# Nanobody design against a Bacillales octanoyltransferase

The target is an octanoyltransferase from Bacillales, an enzyme that transfers octanoyl groups during lipoate biosynthesis. Its site combines an exposed strand, a neighbouring helix and several polar loops.

Target sequence: MDKVAEGGEKGLRAYVCQELDYEIALRWQKDLVAKRKSGEIEDTLILLEHPPTYTMGSDQKWDHLLYPQDFLKSQGFSICKCDRGGDITYHGPGQLVVYPIIRLRDSGLTPIGYVRLLEQIICDVLTMYNLEGQRKEGYPGVWLEDCKICAIGIGISRGVTFHGLALNVNPDLTHFQNIVPCGLAKFGVTSLARELGFSPEMFIVKQQIIASFERNLNVKCRVSIDQRMSGGVRHENGSEEKSVALP

Starting nanobody (123 residues): QVQLQESGGGLVQAGDSLRLSCAASGRIPSIDVMGWFRQAPGKEREFVAASGSGTYYADSVKGRFTISRNNAKNTVYLQMNSLKPEDTAVYYCVANEFYIEGDEDSADFYDYWGQGTQVTVSS

Co-folded model of the target and the binder:
């Protein structure tokens, strides 16, 4: 059984999941945000993958989706609206999504400082693969030359973050061809698999990401792994219980 | 780097109207929220209005002030009607490129601030 916040000391908990439906994960984030606002839980990470999904943020520039929605749905893609900043993006198997639910005041971070922290967290992981991730002013995310390897888009509600980052480990990069790349058409996408010539194990990348969060936030992370979570609802009290409940 | 430039301040009499403008310039990827704070002499900065996913107003100005926005020009406007001496302050334009919900009234969450424009309302 996983514990919630302990006596006001700073902590971090990560829920390591497999594949989860985007809208179910969004409702889960909203539940965690509410609990974090009230202090019922400590800062929390969700690490997961999504089924093939296009998401539109607050810009609502639907002409950046290059095919009719009905066609993409017939090809097995979901299309969702969401309450993060930014334009349309893609999530799918092989892309590691991390949703940090963090009360920014506790870390002394402004919104832009938080985005820079997420970028640094990813850059640190990339150095473990001898890759030098870069920032591009005006274009949140982590880049290798003119190709994005990690998308970053956040929301903040009463000082608590949601949404977060999506690191391309080994997704089907052709799925990005169905959208206009965020910002300008001259930029591309890449992945760890493309850059390395082989795909690291997703489980290993999840561990590296958690360790990078620990180092950059100067906190120890307690990890809950739920191997039954796949596109479905997670509820409280799996075996020793370490399971994630959805409202 | 985003720079915010206010204009439209001045000296008016109670009951008058003023319209403030604020244009964002520089390297601007996407500005999600723009708004206004103000600071009266001897007081702390206080929230006035914001335009993001919706429009939000401080209780003290609701019904008298109207915020509007031209996203193509990255410009926000504040129409201030029925001005009172209590509205006398330096008005600061603020902006953030990230989605903010429920924190529109918190100065700590705006990364970009203009230099301010003085509004003085005489009785």
């Amino acid at each position: 059984m996983d514990k919630v916040a302990e006596g006001g000391e700073k902590g971090l908990r990560a829920y390591v999941c497999q594949e989860l439906d985007y809208e179910i994960a969004l409702r889960w984030q909203k539940d965690l945000v509410a609990k974090r606002k009230s202090g019922e839980i400590e800062d929390t990470l969700i690490l997961l993958e999504h089924p093939p999904t296009y998401t539109m943020g607050s810009d609502q520039k639907w002409d950046h989706l290059l095919y009719p929605q009905d066609f993409l749905k017939s090809q097995g893609f979901s299309i969702c609206k969401c309450d993060r900043g930014g334009d349309i993006t893609y999530h799918g198997p092989g892309q590691l999504v991390v949703y940090p639910i963090i009360r920014l005041r506790d870390s002394g971070l402004t919104p832009i400082g938080y985005v820079r922290l997420l970028e640094q967290i990813i850059c640190d992981v990339l150095t473990m693969y001898n890759l030098e991730g870069q920032r591009k002013e005006g274009y949140p995310g982590v880049w290798l030359e003119d190709c994005k390897i990690c998308a970053i888009g956040i929301g903040i509600s009463r000082g608590v973050t949601f949404h977060g980052l999506a690191l391309n480990v080994n997704p089907d990069l052709t799925h990005f061809q169905n959208i206009v790349p965020c910002g300008l058409a001259k930029f591309g996408v890449t992945s760890l698999a493309r850059e390395l010539g082989f795909s690291p194990e997703m489980f290993i990348v999840k561990q590296q990401i958690i360790a990078s969060f620990e180092r950059n936030l100067n906190v120890k992370c307690r990890v809950s792994i739920d191997q039954r979570m796949s596109g479905g609802v997670r509820h409280e009290n799996g075996s020793e219980e370490k399971s994630v409940a959805l409202p | 780097q985003v720079q915010l430039q206010e204009s439209g301040g001045g000296l008016v009499q109670a009951g008058d109207s003023l319209r403030l403008s604020c244009a964002a310039s520089g390297r601007i990827p996407s500005i999600d929220v723009m708004g206004w704070f103000r600071q009266a002499p001897g007081k702390e900065r206080e929230f006035v209005a914001a335009s993001g996913s919706g429009t939000y107003y401080a209780d003290s100005v609701k019904g008298r002030f109207t915020i509007s926005r031209n996203n193509a020009k990255n410009t926000v406007y504040l129409q201030m009607n029925s001005l009172k001496p209590e509205d006398t302050a330096v008005y600061y334009c603020v902006a953030n490129e990230f989605y903010i919900e429920g924190d529109e009234d918190s100065a700590d969450f705006y990364d970009y601030w203009g230099q301010g424009t003085q509004v003085t309302v005489s009785s």

Both chains are numbered sequentially, without an antibody scheme. All structures and binding changes here are computed predictions, not measurements.

The starting nanobody engages mainly through CDR3. Its F98 rests on target P111, I112, V115 and I154, while Y99 and E101 form backbone hydrogen bonds along the target's I154–R158 stretch. This design is the first lead, and each round is compared with the current lead.

## Round 1: Y99H+D105T

Y99H+D105T weakens predicted binding and is dropped. In the current lead, binder Y99 lies against target D83, R84, G155 and F162 and pairs its backbone with I156, while binder D105 has no lasting contact. The variant cannot be placed reliably. A smaller, more polar histidine may cover tyrosine's surface less well, but the two mutations cannot be separated.

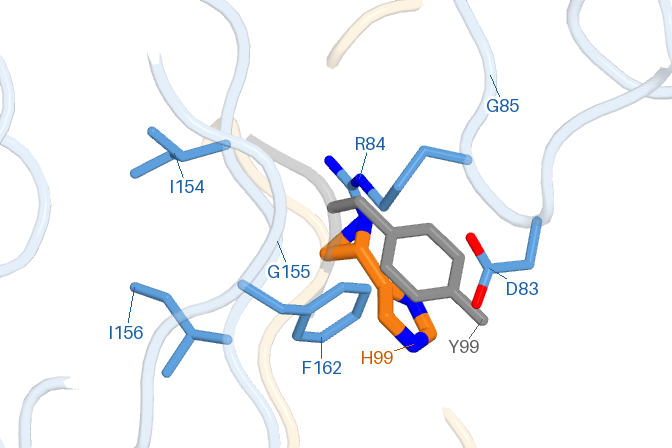
Y99H beside target D83, R84, I156 and F162, with the old side chain gray, the new one orange and target residues blue. Here and below, any dashes link polar atoms that lie close in one sampled model; the text follows the consensus of the predictions, so the two can differ.

## Round 2: F98L+I100E

With F98L+I100E, the modelled interface deteriorates. Binder F98 had covered the hydrophobic patch of target P111, I112, V115 and I154, and I100 had only grazed target I156. The variant's pose is uncertain. Bringing a charge near this nonpolar surface could be costly, though neither mutation is tested alone. The current lead stays.

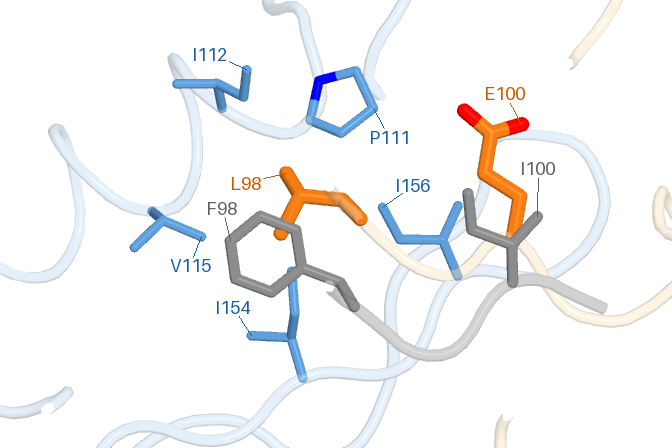
F98L+I100E with target P111, I112, V115, I154 and I156.

## Round 3: S30Y

S30Y leaves predicted binding about the same. In CDR1, serine just brushes target D59, whereas tyrosine lies against S58 and D59 and hydrogen-bonds to S58, including its backbone. These added contacts bring no clear benefit, and the mutation is not kept.

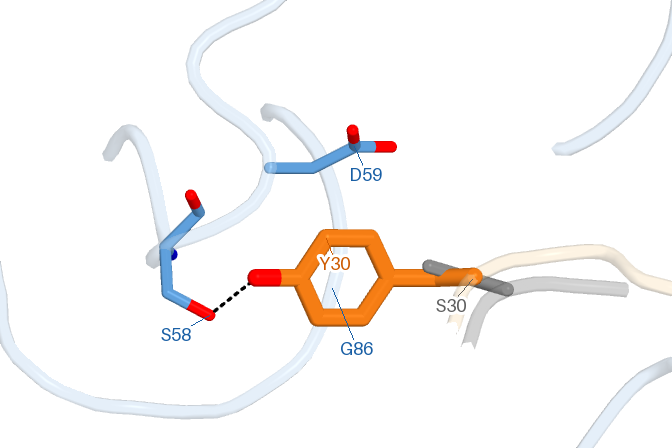
S30Y near target S58, D59 and G86.

## Round 4: F98G

F98G is a better predicted binder and becomes the current lead. The phenylalanine's hydrophobic contacts disappear, G98 forms a backbone hydrogen bond with target G86, and the pose shifts. Binder Y99 leaves target D83, R84 and G155 to rest on V115 and hydrogen-bond to R116, while binder E97 now meets target I112.

Removing the ring and adding backbone flexibility probably lets CDR3 settle into a more favorable arrangement. A side chain with good-looking contacts can still hold a loop in a less favorable pose.

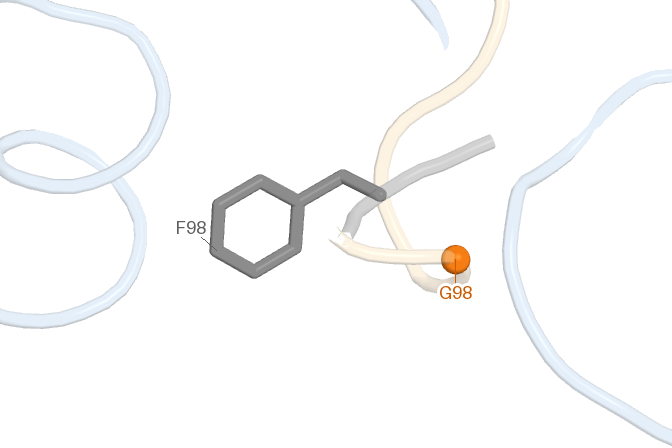
F98G, with the old binder laid onto the new pose and no target residue close enough to draw.

## Round 5: D111Y

The modelled interface deteriorates sharply with D111Y, which is discarded. Binder D111 sits against target I112 and hydrogen-bonds to its backbone, near the start of a helix. A short carboxylate suits the exposed backbone NH groups at such a spot, and tyrosine probably cannot take over that role. No dependable pose emerges for the variant.

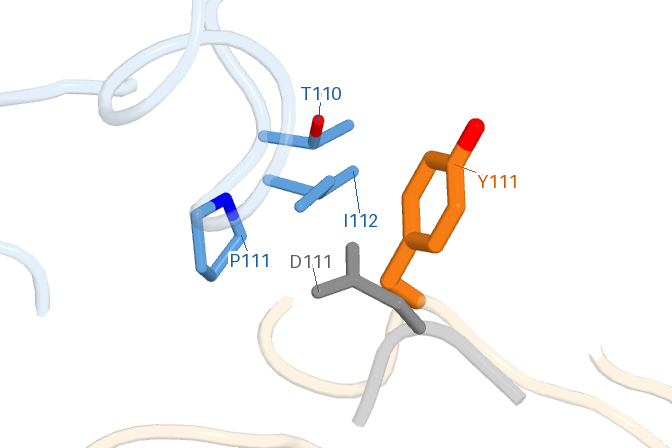
D111Y alongside target T110, P111 and I112.

## Round 6: Y99R+G102V

Predicted binding is stronger with Y99R+G102V, and both mutations are carried forward. Binder R99 keeps tyrosine's contact with target P140 and its backbone pairing with I154, but trades V115 and R116 for G86, despite lying near the positive K148. Binder V102 rests on target I156, which glycine hardly reached. Valine suits both a strand conformation and a nonpolar neighbour.

Elsewhere, binder P29 gains contact with target Y139, and binder D32 with G85 and G86. The bond from binder G98 to target G86 is lost, as is the packing of binder I100 and D103 on I156. Neither mutation can take the credit alone.

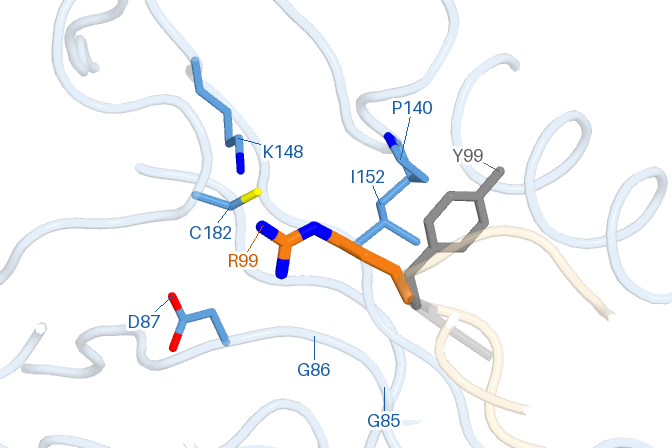
Y99R among target G86, D87, P140 and K148.

## Round 7: D103I

D103I is a much poorer predicted binder and is set aside. Binder D103 pairs its backbone with target I156, lies against S157, and hydrogen-bonds to S157 and the R158 backbone. Isoleucine has no side-chain acceptor for these polar groups, which may be why the variant lacks a reliable pose.

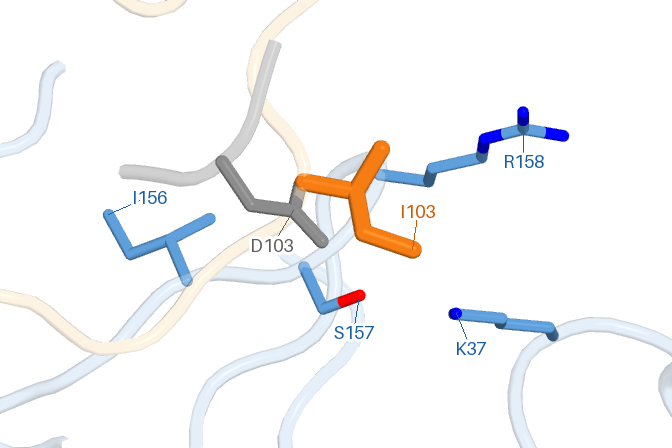
D103I laid onto the earlier design's pose, with target K37, I156, S157 and R158.

## Round 8: D111H

Predicted binding is far weaker with D111H, so the current lead stands. Binder D111 now touches target P111 as well as I112 and retains its bond to the I112 backbone. The histidine variant has no well-defined placement. Histidine can form hydrogen bonds, but its bulkier, mostly neutral ring seems a poor substitute for aspartate here.

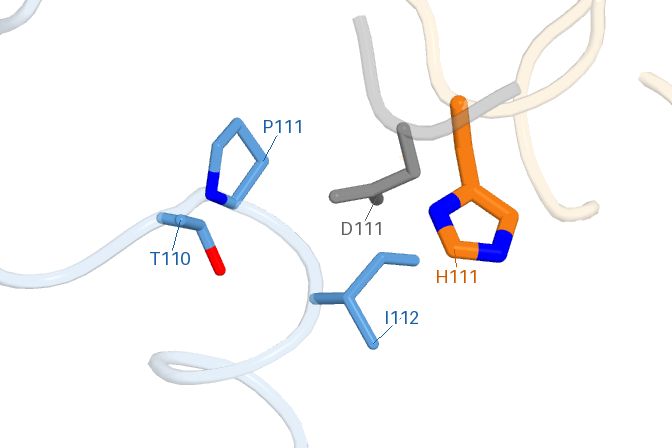
D111H next to target T110, P111 and I112.

## Round 9: R99K

R99K makes the modelled interface deteriorate severely and is not retained. Binder R99 lies against target G86 and P140 and pairs with the I154 backbone, whereas the lysine variant cannot be positioned with confidence. Positive charge alone is evidently insufficient. Arginine's flat end, like the earlier tyrosine ring, may fit this surface better, and lysine's concentrated charge may be less tolerable near target K148.

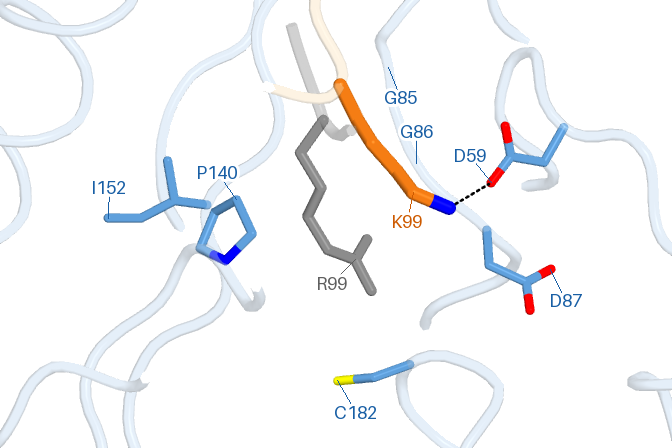
R99K surrounded by target D59, G86, D87 and P140.

## Round 10: I100L+D111E

I100L+D111E gives a far poorer predicted binder, and both mutations are dropped. In the current lead, binder I100 covers target P111, I112, V115 and I154, the patch F98 originally occupied, and binder D111 bonds to the target I112 backbone. The variant's pose is unresolved. Leucine branches differently and glutamate reaches further, so either or both could spoil a close fit.

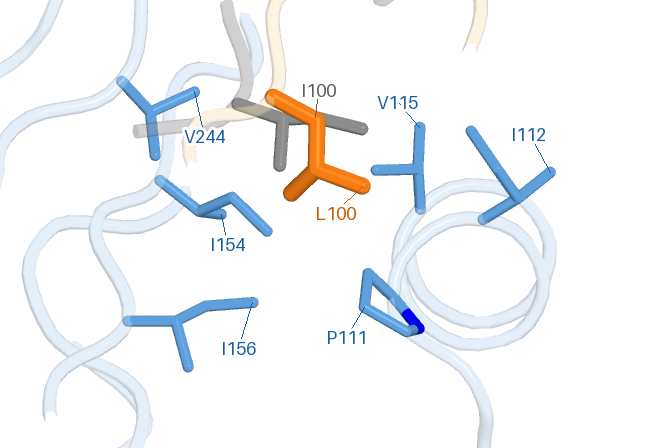
I100L with target P111, I112, V115, I154 and I156.

## Round 11: D105E

With D105E, predicted binding becomes much weaker. Binder D105 forms a salt bridge with target R158 in the current lead, but glutamate makes no stable contact despite its identical charge. The longer side chain may misplace the carboxylate or disturb the loop, although one lost contact may not explain so large a drop. Aspartate stays.

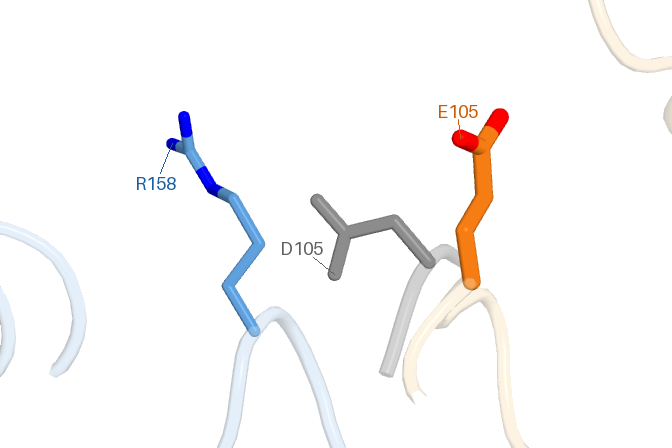
D105E and target R158.

## Round 12: E101D

The modelled interface deteriorates greatly on making E101D, and the current lead is unchanged. Binder E101 hydrogen-bonds to target S58 while its backbone pairs with I154 and I156. The variant yields no trustworthy pose. Aspartate may be too short to reach S58, and its lower strand propensity could also loosen the pairing.

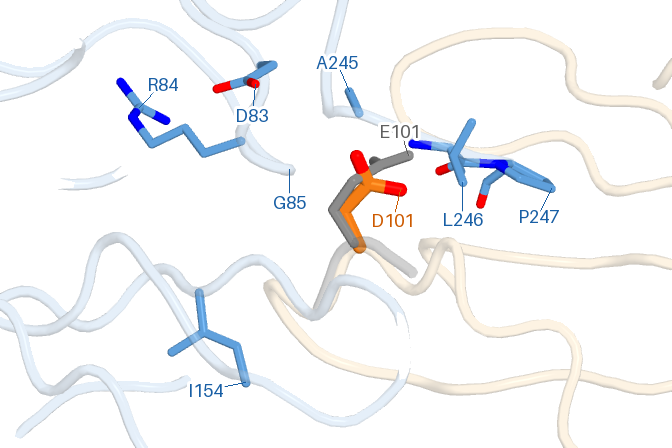
E101D near target D83, R84, G85 and I154.

## Round 13: F109D

The modelled interface improves with F109D, making this variant the current lead. Binder F109 lay against target L104, R105, P111 and G159. Aspartate instead contacts target I156 and R158 and hydrogen-bonds to the backbone of R158 and G159. This turn appears to suit a small acceptor, whose directed bonds seem to outweigh the lost aromatic packing.

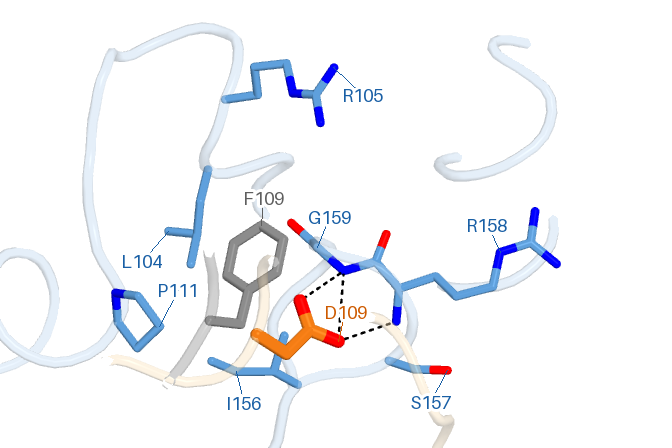
F109D beside target L104, R105, P111, I156, R158 and G159.

## Round 14: E97R+D111F

E97R+D111F leaves predicted binding far weaker and is not adopted. Binder E97 and D111 both touch target I112 in the current lead, with D111 also meeting P111 and bonding to the I112 backbone. The variant has no reliable placement. Phenylalanine cannot make that side-chain bond, but the charge reversal at binder position 97 may also contribute.

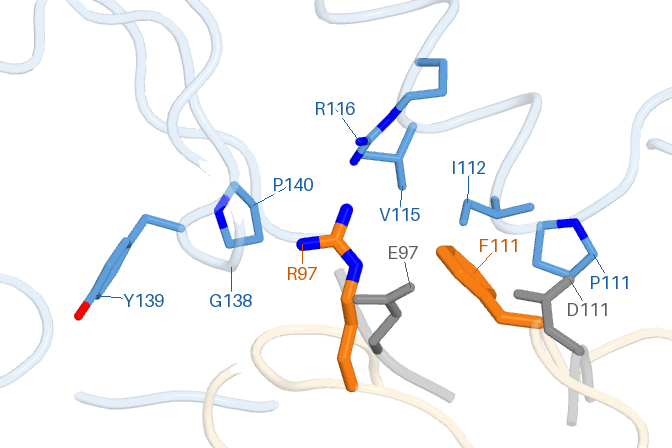
E97R+D111F with target P111, I112, V115, R116 and P140.

## Round 15: D105S

D105S produces a better predicted binder and takes over as the current lead. By this stage binder D105 has no persistent target contact, and serine only skims target R158. Binder E104 gains a backbone hydrogen bond with R158, while binder E97 loses contact with target I112.

The benefit is probably indirect. With the earlier salt bridge already gone, a small neutral residue may help this acidic loop settle against the target.

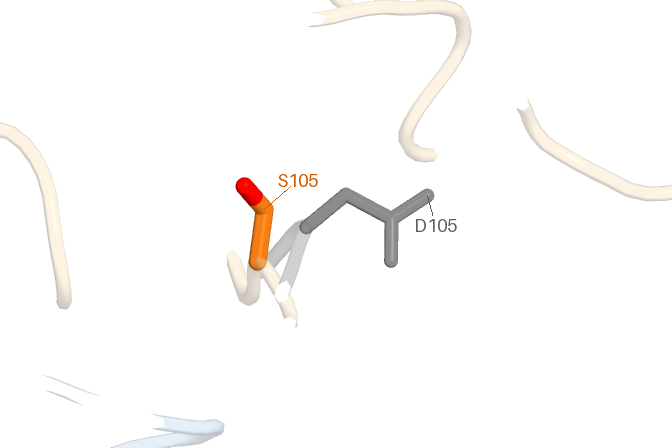
D105S, with no target residue near enough to be drawn.

## Round 16: D111F

On its own, D111F is a much poorer predicted binder and is discarded. It replaces the aspartate that lies against target P111 and I112 and bonds to the I112 backbone, and the pose becomes uncertain. The substitution therefore needs no help from E97R to do harm in this lead. Nearby hydrophobic residues apparently do not make up for the lost polar anchor.

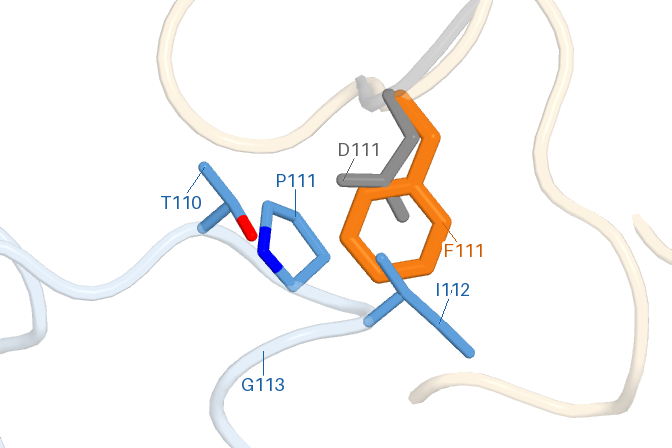
D111F laid onto the earlier design's pose, with target T110, P111, I112 and G113.

## Final design

The best design is the round 15 lead, carrying F98G+Y99R+G102V+D105S+F109D. Its predicted binding is far stronger than the starting nanobody's, and its interface is modelled with confidence.

Final sequence: QVQLQESGGGLVQAGDSLRLSCAASGRIPSIDVMGWFRQAPGKEREFVAASGSGTYYADSVKGRFTISRNNAKNTVYLQMNSLKPEDTAVYYCVANEGRIEVDESSADDYDYWGQGTQVTVSS

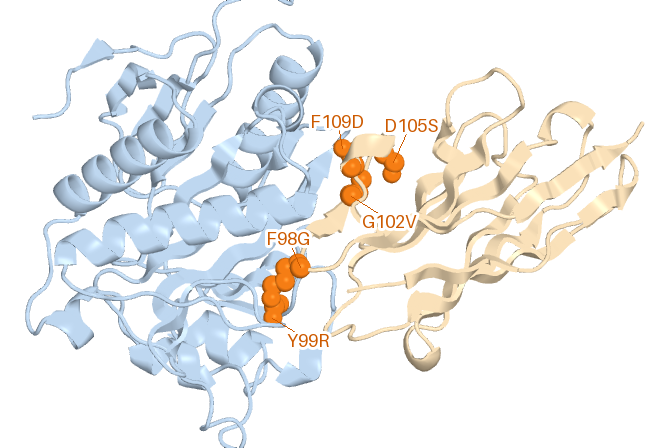
The whole final complex, with the target pale blue, the binder pale orange and side chains that differ from the start as orange spheres.

## What this target wants from a binder

The predictions favor a CDR3 that runs along the target's I154–R158 stretch, held by backbone hydrogen bonds from binder R99, E101, D103 and E104. Glycine at binder position 98 appears to permit this arrangement. Nonpolar side chains belong at binder I100, covering target P111, I112, V115, I154 and I156, and at V102, against I156, though neither is tested in isolation.

Around that core, the models favor precisely sized polar side chains. These are arginine at binder 99 against target G86 and P140, glutamate at 101 reaching S58, and aspartate at 103 beside S157. Aspartates at binder 109 and 111 engage the target backbone at R158–G159 and I112, respectively. Binder E104 forms salt bridges with target K37 and R158, and binder D108 with target R105. Once D109 is present, serine is preferred to aspartate at binder 105.

The predictions argue against rings at binder 111, isoleucine at 103, and assuming that same-charge swaps are safe: R99K, E101D and D105E each greatly weaken predicted binding.